# Antibody loops against a bacterial HMA domain

The target is a bacterial protein containing a heavy-metal-associated (HMA) domain. The site spans the faces of its helices, the adjoining loops and the edge of a strand. The binder is an antibody Fv, numbered sequentially along each chain.

Target sequence: MNDLTFAVSGLTCQGCVRSVTKAIQKSDPQAQVEVNLDEMKLKAQTQLSAAELQARIEAAGFSGHEIAV

Starting design: VH: QVHLVQSGSELKKPGASVKVSCKASGYTITKSLIKWVRQAPGQGLEWMGWIFSSTGFTAYAQGFTGRFVFSLDTSVDTAFLEISSLKTEDTGIYYCATVIYDPSGYSPSGDGYFDVWGRGTLVTVSS VL: QSVLTQPPSASGTPGQSVNISCSGSSSNIGSTNVYWYQQLPGTAPKLLIYRNNNRPSGVPDRFSGSKSDTSASLAISGLRSEDEADYYCATYDDDTDEELFGGGTKLTVL

A model of the two together, with the target as the first chain:
Amino acid sequence: MNDLTFAVSGLTCQGCVRSVTKAIQKSDPQAQVEVNLDEMKLKAQTQLSAAELQARIEAAGFSGHEIAV
Amino acid sequence: QVHLVQSGSELKKPGASVKVSCKASGYTITKSLIKWVRQAPGQGLEWMGWIFSSTGFTAYAQGFTGRFVFSLDTSVDTAFLEISSLKTEDTGIYYCATVIYDPSGYSPSGDGYFDVWGRGTLVTVSS
Amino acid sequence: QSVLTQPPSASGTPGQSVNISCSGSSSNIGSTNVYWYQQLPGTAPKLLIYRNNNRPSGVPDRFSGSKSDTSASLAISGLRSEDEADYYCATYDDDTDEELFGGGTKLTVL
């Protein structure tokens, strides 16, 4: 289980949060995802690696990179 | 530097099986995903699917759900594509590719995104 | 059924500009990022454009990408003979969770 924090662009609404969360959960159904829209940050508790989490974010139509918290 | 080194070309008869390897060098495959792409002679690129190393999540495109199996051996940083019951239509070049994310965070763009492709493995199926 | 449509061929003379179109749907280009690949004869594909309009390091700025609605375009200015290659658009389809490639465009530089 990894704790990953990503800076994510393209997150503009609550519907986008649900979309990206569902995309992540397709590859890790146990993933816990929190999004702060004001800061454009995504926090995930997931078995996915940073590269794999980035791939799910990209597949949902957003852009992201891992940041240190 | 990151490379994907693919196994050499294969000549097979219909009904046989083949196992193509894709070895990662310069990074650890256990923190990555692998895509597989087919290109039949004179044709375009076809996404076959992908495999995620951390969760074992595997998805196959339509048309690749039966005789095609992706696997990983993390002890040797190698991904595999196995094709069973080969048909002449399976003739083509098989590529593996991965997305590399540089976690340094010091790129000018701030994203560190790029991908890496193997050189391809030609599989020829003829009677 | 999700299909990315590209013209099968394009041509230009050295120094000209060309555009290669890529047409999709709301579930792919309209919702997700577009990528462009260059495939030189006898070689593996190479990433040319990522996330609609970004160039990886080492890709000249005469290559540019754009998208609008459900279509994307690769623009190549200042054509050179070494640009003669096949060009593919790619995107993810968020309904099928599959990557889609366009059929490819063979660019000839005369």
């Amino acid at each position: 289980m990894n704790d990953l924090t990503f800076a994510v662009s393209g997150l503009t609404c609550q519907g986008c949060v649900r979309s990206v969360t569902k995309a992540i959960q397709k590859s890790d159904p146990q993933a816990q995802v929190e999004v702060n829209l004001d800061e454009m940050k995504l926090k995930a508790q997931t078995q996915l690696s940073a590269a794999e989490l980035q791939a799910r974010i990209e597949a949902a139509g957003f852009s992201g990179h891992e940041i240190a918290v | 530097q990151v490379h994907l080194v693919q196994s050499g070309s294969e000549l097979k008869k219909p009904g046989a099986s083949v196992k193509v390897s894709c070895k990662a060098s310069g990074y650890t495959i256990t923190k990555s995903l692998i895509k597989w792409v087919r290109q039949a002679p004179g044709q375009g690129l076809e996404w076959m699917g992908w495999i995620f190393s951390s969760t074992g999540f595997t998805a196959y495109a339509q048309g690749f759900t039966g005789r095609f199996v992706f696997s990983l051996d993390t002890s040797v940083d190698t991904a595999f594509l196995e094709i069973s019951s080969l048909k002449t239509e399976d003739t083509g070049i098989y590529y593996c590719a991965t997305v590399i994310y540089d976690p340094s965070g010091y790129s000018p763009s701030g994203d560190g995104y790029f991908d890496v492709w193997g050189r391809g493995t030609l599989v020829t199926v003829s009677s | 059924q999700s299909v990315l449509t590209q013209p099968p061929s394009a041509s230009g003379t050295p120094g000209q500009s060309v555009n290669i179109s890529c047409s999709g749907s709301s579930s792919n280009i309209g919702s997700t990022n577009v990528y462009w690949y260059q495939q030189l004869p006898g070689t593996a594909p190479k990433l040319l454009i990522y996330r609609n309009n970004n160039r990886p390091s080492g890709v000249p700025d005469r290559f540019s990408g754009s998208k609008s609605d459900t279509s994307a375009s690769l623009a190549i200015s200042g054509l050179r003979s070494e640009d003669e290659a096949d060009y593919y658009c790619a995107t993810y389809d968020d309904d099928t969770d599959e990557e889609l490639f366009g059929g490819g465009t063979k660019l000839t530089v005369l």

All structures and outcomes here are computed estimates that only experiments could confirm. Each mutant is compared with the reference, the best design so far.

## Loops facing the target's helices

Problem: What happens when heavy-chain Phe52Tyr adds a hydroxyl to a CDR-H2 ring?

Solution: The mutant ranks lower. Phe52 lies against target Ser27, Leu48, Glu52 and Arg56, whereas the tyrosine version has no reliable pose. The enclosed site may lack room for a hydroxyl.

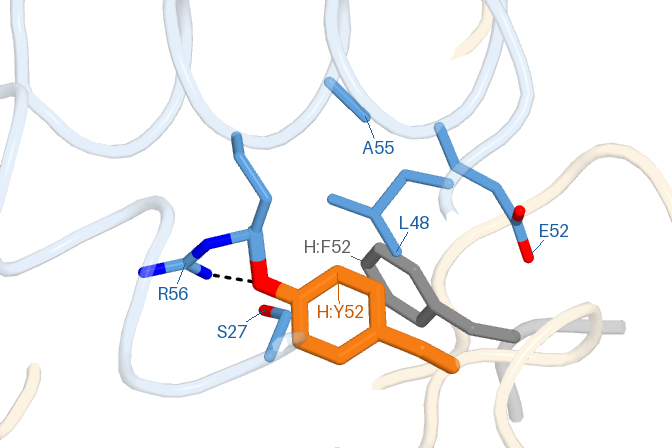
Heavy-chain Phe52Tyr near target Ser27, Leu48, Glu52 and Arg56, with the old side chain gray, the new one orange and target residues blue. Dashes in these pictures mark polar contacts in a single prediction; the discussion ignores those that don't recur across predictions.

Problem: How does heavy-chain Phe57Tyr, farther along that loop, fare?

Solution: It ranks higher and becomes the reference. Either ring rests on target Lys26 and Ser27, and light-chain Asp97 now gains a salt bridge to Lys26. A ring with a polar tip plausibly suits this charged edge.

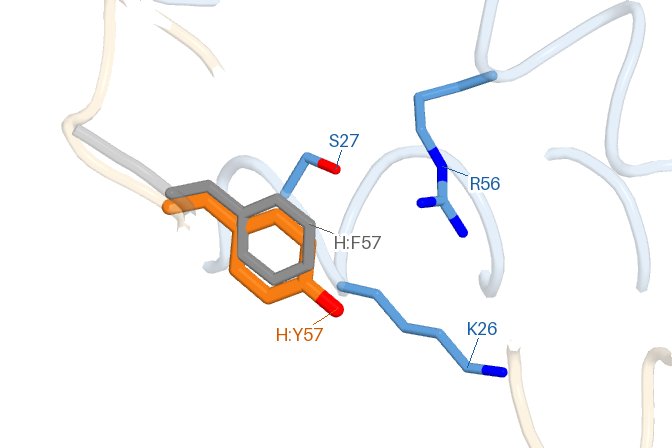
Heavy-chain Phe57Tyr with target Lys26, Ser27 and Arg56.

Problem: What does heavy-chain Leu33Asp do in CDR-H1?

Solution: This mutant scores far below the reference. Leucine sits against target Glu52, and with aspartate the complex cannot be placed confidently. Trading a nonpolar side chain for an acid beside another acid is a likely cause.

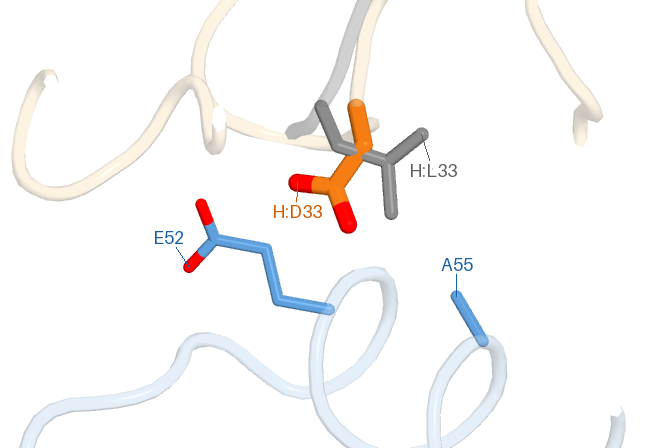
Heavy-chain Leu33Asp overlaid on the reference pose, beside target Glu52 and Ala55.

Problem: What follows from light-chain Arg51Thr in CDR-L2?

Solution: The two designs rank about level, so arginine stays. Its salt bridge to target Glu58 and contact with Ser63 give way to a threonine hydrogen bond with Glu58. New hydrogen bonds from light-chain Asn33 to the Glu58 backbone and light-chain Tyr92 to target Arg56 may compensate.

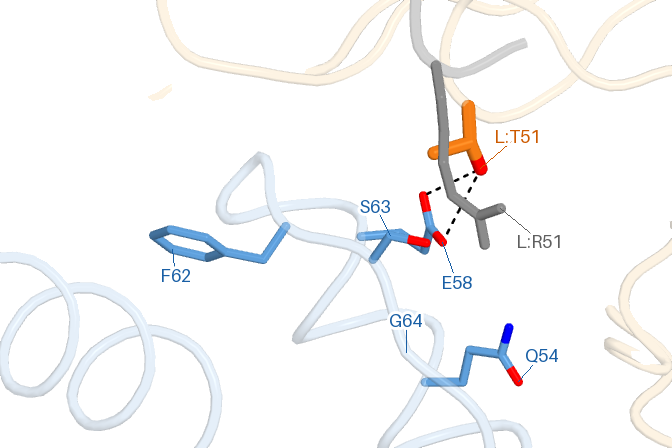
Light-chain Arg51Thr with target Gln54, Glu58 and Ser63.

## Along CDR-H2

Problem: How does heavy-chain Tyr57Asp compare?

Solution: It ranks far worse. The ring that covers target Lys26 and Ser27 is gone, and no dependable pose emerges. An acid might seem a natural partner for lysine, but a broad packing surface apparently matters more.

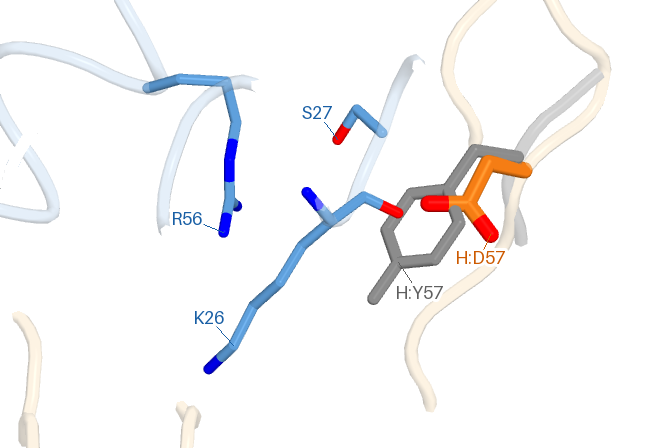
Heavy-chain Tyr57Asp with target Lys26, Ser27 and Arg56.

Problem: And heavy-chain Tyr57Ile?

Solution: The mutant scores below the reference. Isoleucine keeps target Ser27 and reaches Pro29 but leaves Lys26. Heavy-chain Ser54 gains a hydrogen bond to the target's Gln47 backbone, while heavy-chain Thr55 and Tyr101 lose some packing. A branched side chain seems a poor stand-in for a flat ring.

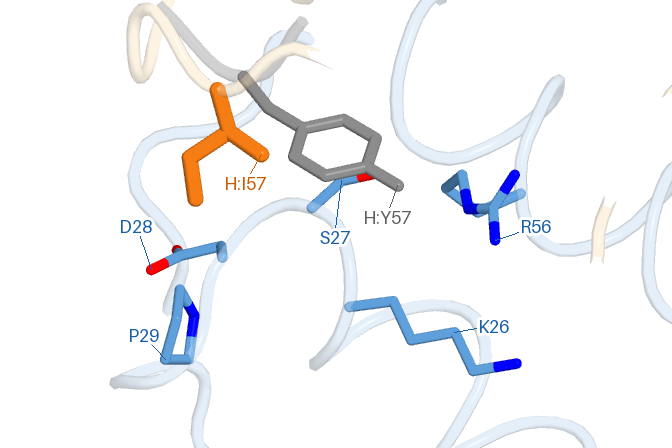
Heavy-chain Tyr57Ile with target Lys26, Ser27 and Pro29.

Problem: What is the effect of removing a methyl group through heavy-chain Thr55Ser?

Solution: The design ranks lower. Threonine hydrogen-bonds to the backbone of target Ser27 and nestles against Asp28, Gln47 and Leu48; serine keeps only the Gln47 contact. Heavy-chain Trp50 also leaves target Arg56, among other shifts. The methyl probably fills space and orients the hydroxyl.

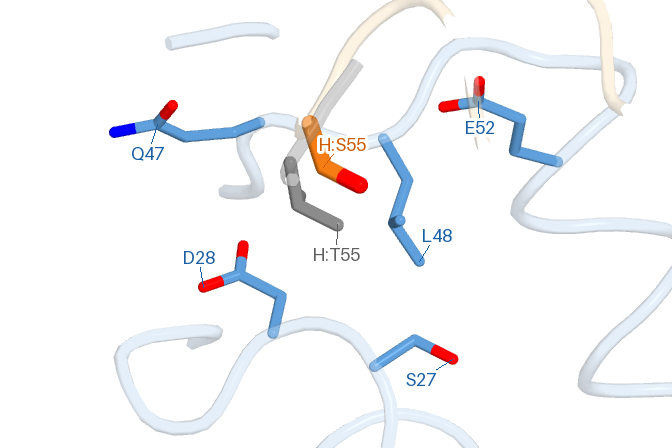
Heavy-chain Thr55Ser with target Ser27, Asp28, Gln47 and Leu48.

Problem: Where does heavy-chain Ser54Arg land?

Solution: It scores far below the reference. Ser54 touches target Leu48 and hydrogen-bonds to Glu52 through both backbone and side chain. The arginine mutant has no trustworthy pose, suggesting that a long side chain cannot fit despite its complementary charge.

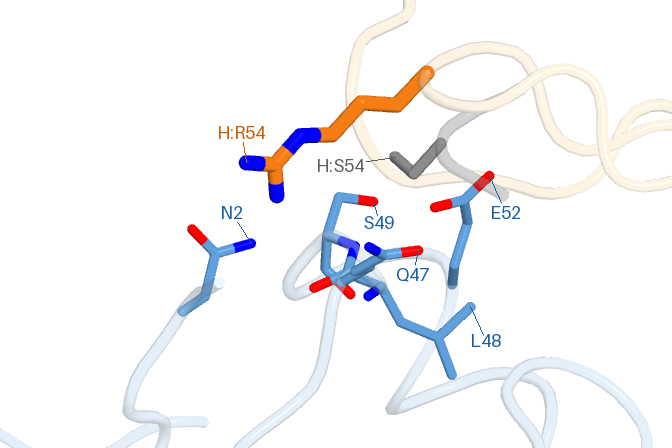
Heavy-chain Ser54Arg overlaid on the reference pose, near target Leu48, Ser49 and Glu52.

Problem: What comes of heavy-chain Phe52Asn?

Solution: This replacement ranks far lower and leaves the pose uncertain. A small amide probably cannot span target Ser27, Leu48, Glu52 and Arg56 as the ring does. Together with the tyrosine result, this points to a need for a nonpolar ring.

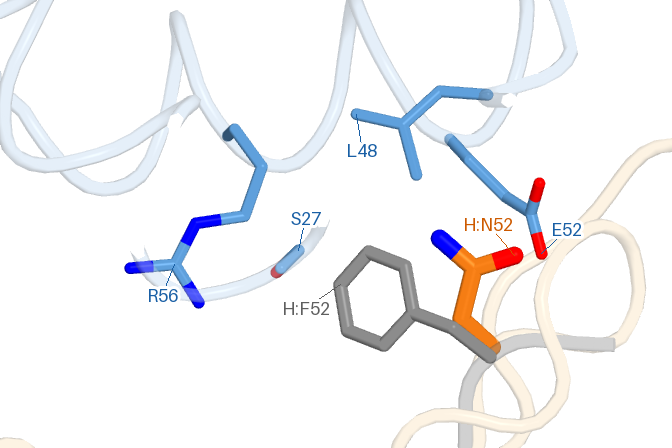
Heavy-chain Phe52Asn overlaid on the reference pose, among target Ser27, Leu48, Glu52 and Arg56.

## Across both chains' loops

Problem: What does heavy-chain Tyr113Ser change in CDR-H3?

Solution: The mutant scores about even with the reference and is not kept. Tyrosine's packing on target Glu58 is exchanged for a serine hydrogen bond to Gln54. Heavy-chain Asp111 also bonds to Gln54 but approaches the like-charged Glu58, and heavy-chain Tyr101 leaves Gln54. Gains and losses appear to cancel.

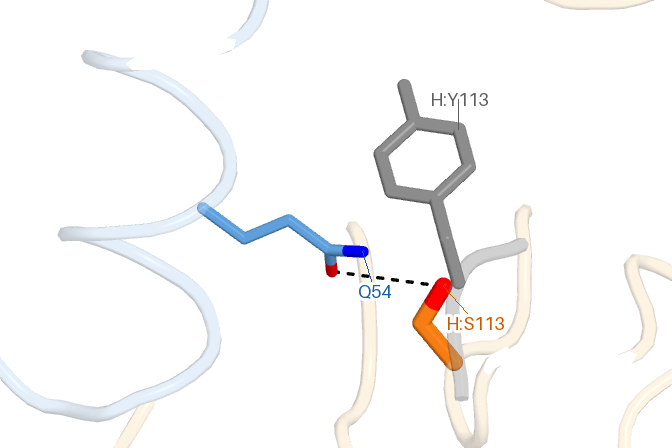
Heavy-chain Tyr113Ser beside target Gln54, with the old binder overlaid on the new pose.

Problem: How does heavy-chain Thr55Gln rank?

Solution: It ranks far worse, with no convincing pose. Glutamine can form hydrogen bonds, but is probably too long for threonine's niche among target Ser27, Asp28, Gln47 and Leu48. Both a smaller and a larger side chain have now fared worse here.

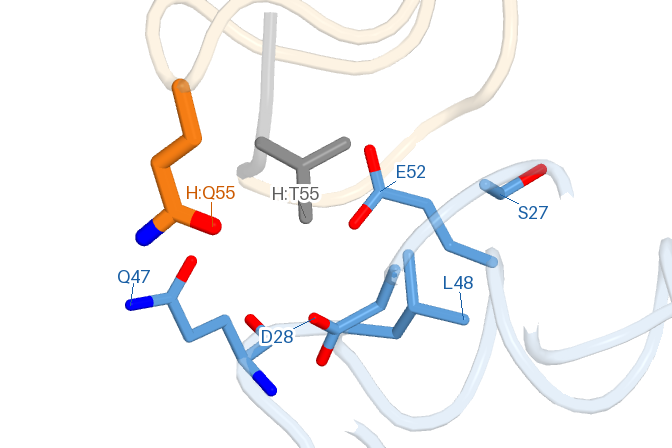
Heavy-chain Thr55Gln overlaid on the reference pose, among target Ser27, Asp28, Gln47 and Leu48.

Problem: What about light-chain Tyr92His in CDR-L3?

Solution: It scores above the reference and takes its place. Both rings lie against target Ala59, so the contacts do not explain the gain. The smaller ring may simply fit more comfortably.

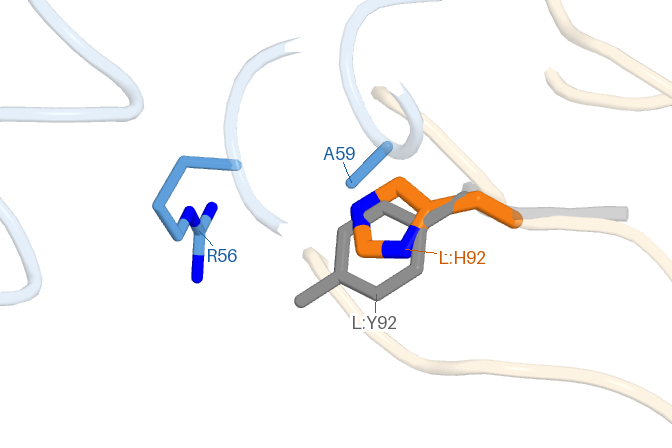
Light-chain Tyr92His with target Arg56 and Ala59.

## Around the heavy-chain loops

Problem: How do heavy-chain Ser32Asn and Leu33Gly fare together?

Solution: The pair ranks far lower, and its pose is unresolved. In the reference, Ser32 only grazes target Ser49, Ala51 and Glu52, while Leu33 brushes Glu52 and Ala55. Glycine could leave a cavity or loosen the loop, but neither replacement is tested alone.

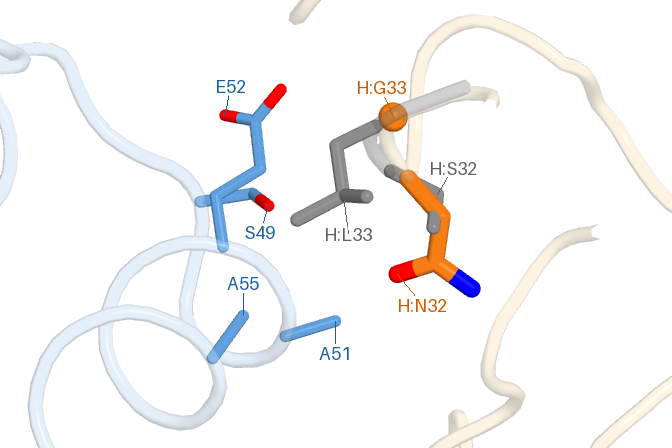
Heavy-chain Ser32Asn and Leu33Gly with target Ser49, Ala51, Glu52 and Ala55.

Problem: What if heavy-chain Ser32Asn is paired with Lys31Gly instead?

Solution: This mutant ranks better, and both replacements are carried forward. Position 31 still hydrogen-bonds to target Ser49 through its backbone, which needs no lysine side chain, and Asn32 touches the target as lightly as serine does. These contacts neither explain the gain nor assign it to one replacement. Asn32 being tolerated here does cast suspicion on Leu33Gly in the previous mutant.

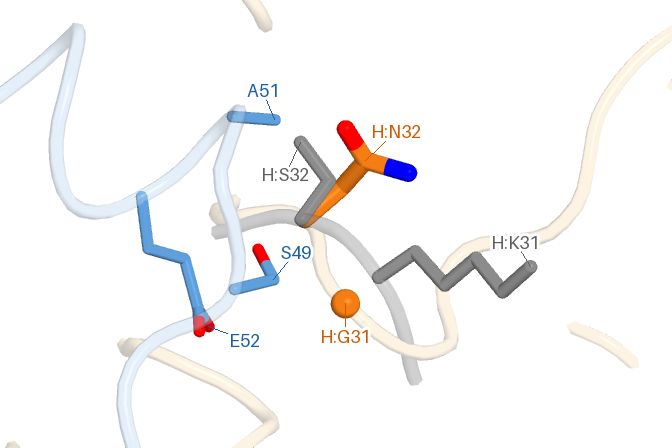
Heavy-chain Lys31Gly and Ser32Asn with target Ser49, Ala51 and Glu52.

Problem: What results from heavy-chain Phe114Leu in CDR-H3?

Solution: The mutant scores far below the reference. Neither residue makes lasting contact with the target, yet the binder adopts a different pose. Phenylalanine at this loop's base often packs between the heavy and light chains, so it may support the binding surface from behind.

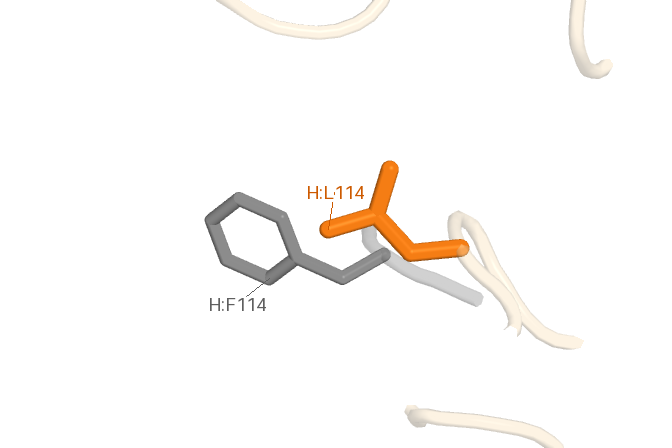
Heavy-chain Phe114Leu, with the old binder overlaid on the new pose and no target residue near enough to draw.

Problem: How does heavy-chain Tyr113His compare?

Solution: It ranks higher and becomes the reference. Histidine only skims target Glu58, where tyrosine packs against it, and heavy-chain Tyr101 trades contact with target His65 for Ala51. Since serine is also tolerated, tyrosine's packing seems dispensable, though why histidine does better is unclear.

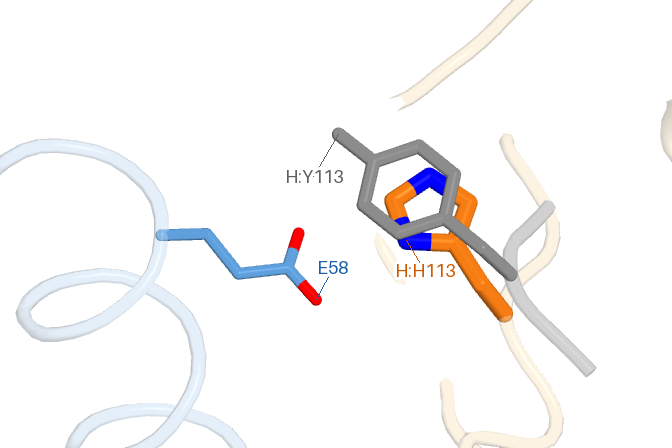
Heavy-chain Tyr113His beside target Glu58.

Problem: What do heavy-chain Leu33Phe and Tyr106His do in combination?

Solution: They rank far worse, giving no credible pose. Leu33 lightly touches target Glu52 and Ala55, while Tyr106 in CDR-H3 has no persistent target contact. Phenylalanine may crowd position 33, but an effect of His106 on loop shape cannot be excluded.

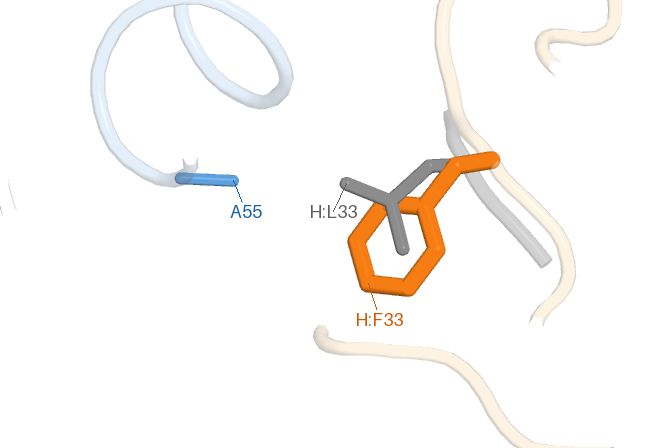
Heavy-chain Leu33Phe overlaid on the reference pose, beside target Ala55.

Problem: What happens with heavy-chain Ser54Lys?

Solution: It scores far below the reference. As with arginine, no reliable pose remains. Serine's close hydrogen bonding to target Glu52, next to Leu48, seems to leave no room for a long basic side chain.

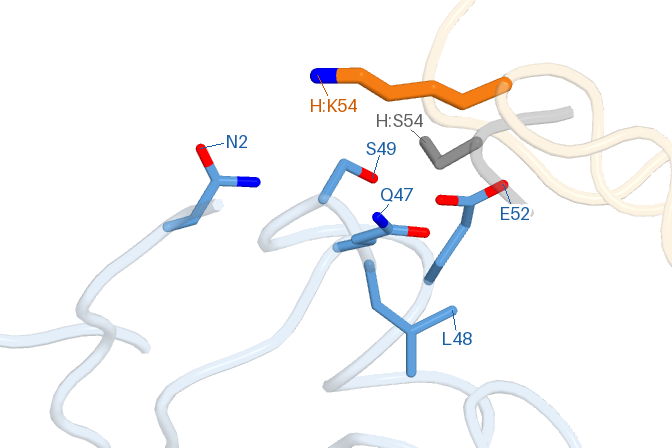
Heavy-chain Ser54Lys overlaid on the reference pose, near target Leu48, Ser49 and Glu52.

## What this target wants

The best design carries heavy-chain Lys31Gly, Ser32Asn, Phe57Tyr and Tyr113His with light-chain Tyr92His. It ranks far higher than the start, and its interface is predicted with confidence.

Final design: VH: QVHLVQSGSELKKPGASVKVSCKASGYTITGNLIKWVRQAPGQGLEWMGWIFSSTGYTAYAQGFTGRFVFSLDTSVDTAFLEISSLKTEDTGIYYCATVIYDPSGYSPSGDGHFDVWGRGTLVTVSS VL: QSVLTQPPSASGTPGQSVNISCSGSSSNIGSTNVYWYQQLPGTAPKLLIYRNNNRPSGVPDRFSGSKSDTSASLAISGLRSEDEADYYCATHDDDTDEELFGGGTKLTVL

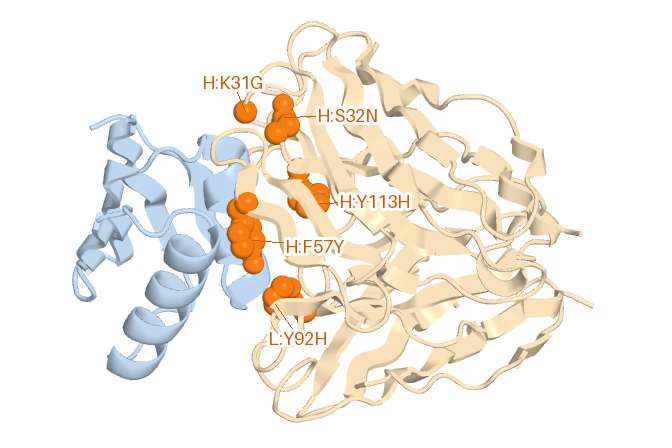
The final complex, with the target pale blue, the binder pale orange and side chains that differ from the start as orange spheres.

The predictions favor a closely fitted heavy-chain CDR-H2. That means a nonpolar ring at Phe52, small hydroxyl side chains at Ser53 and Ser54 bonding to target Glu52, and Thr55 reaching the target's Ser27 backbone. At heavy-chain position 57 they prefer an aromatic ring, tyrosine best of those tried, over target Lys26 and Ser27. Heavy-chain Trp50 and Tyr101 add packing against target Arg56 and Gln54, respectively.

In the modelled light chain, Asp97 supplies an acid for target Lys26 and Arg56, while Asn33, Tyr35 and Arg51 offer polar partners for Glu58, though threonine serves about as well at position 51. Histidine is favored over tyrosine at light-chain 92 and heavy-chain 113, and heavy-chain Gly31 and Asn32 are favored as a pair.

The predictions argue against long side chains at heavy-chain 54 and 55, trimming Thr55, adding polarity at 52 or removing the ring at 57. They also favor keeping heavy-chain Leu33 and Phe114, despite little or no target contact. Above all, they discourage adding an opposite charge at the expense of a close fit.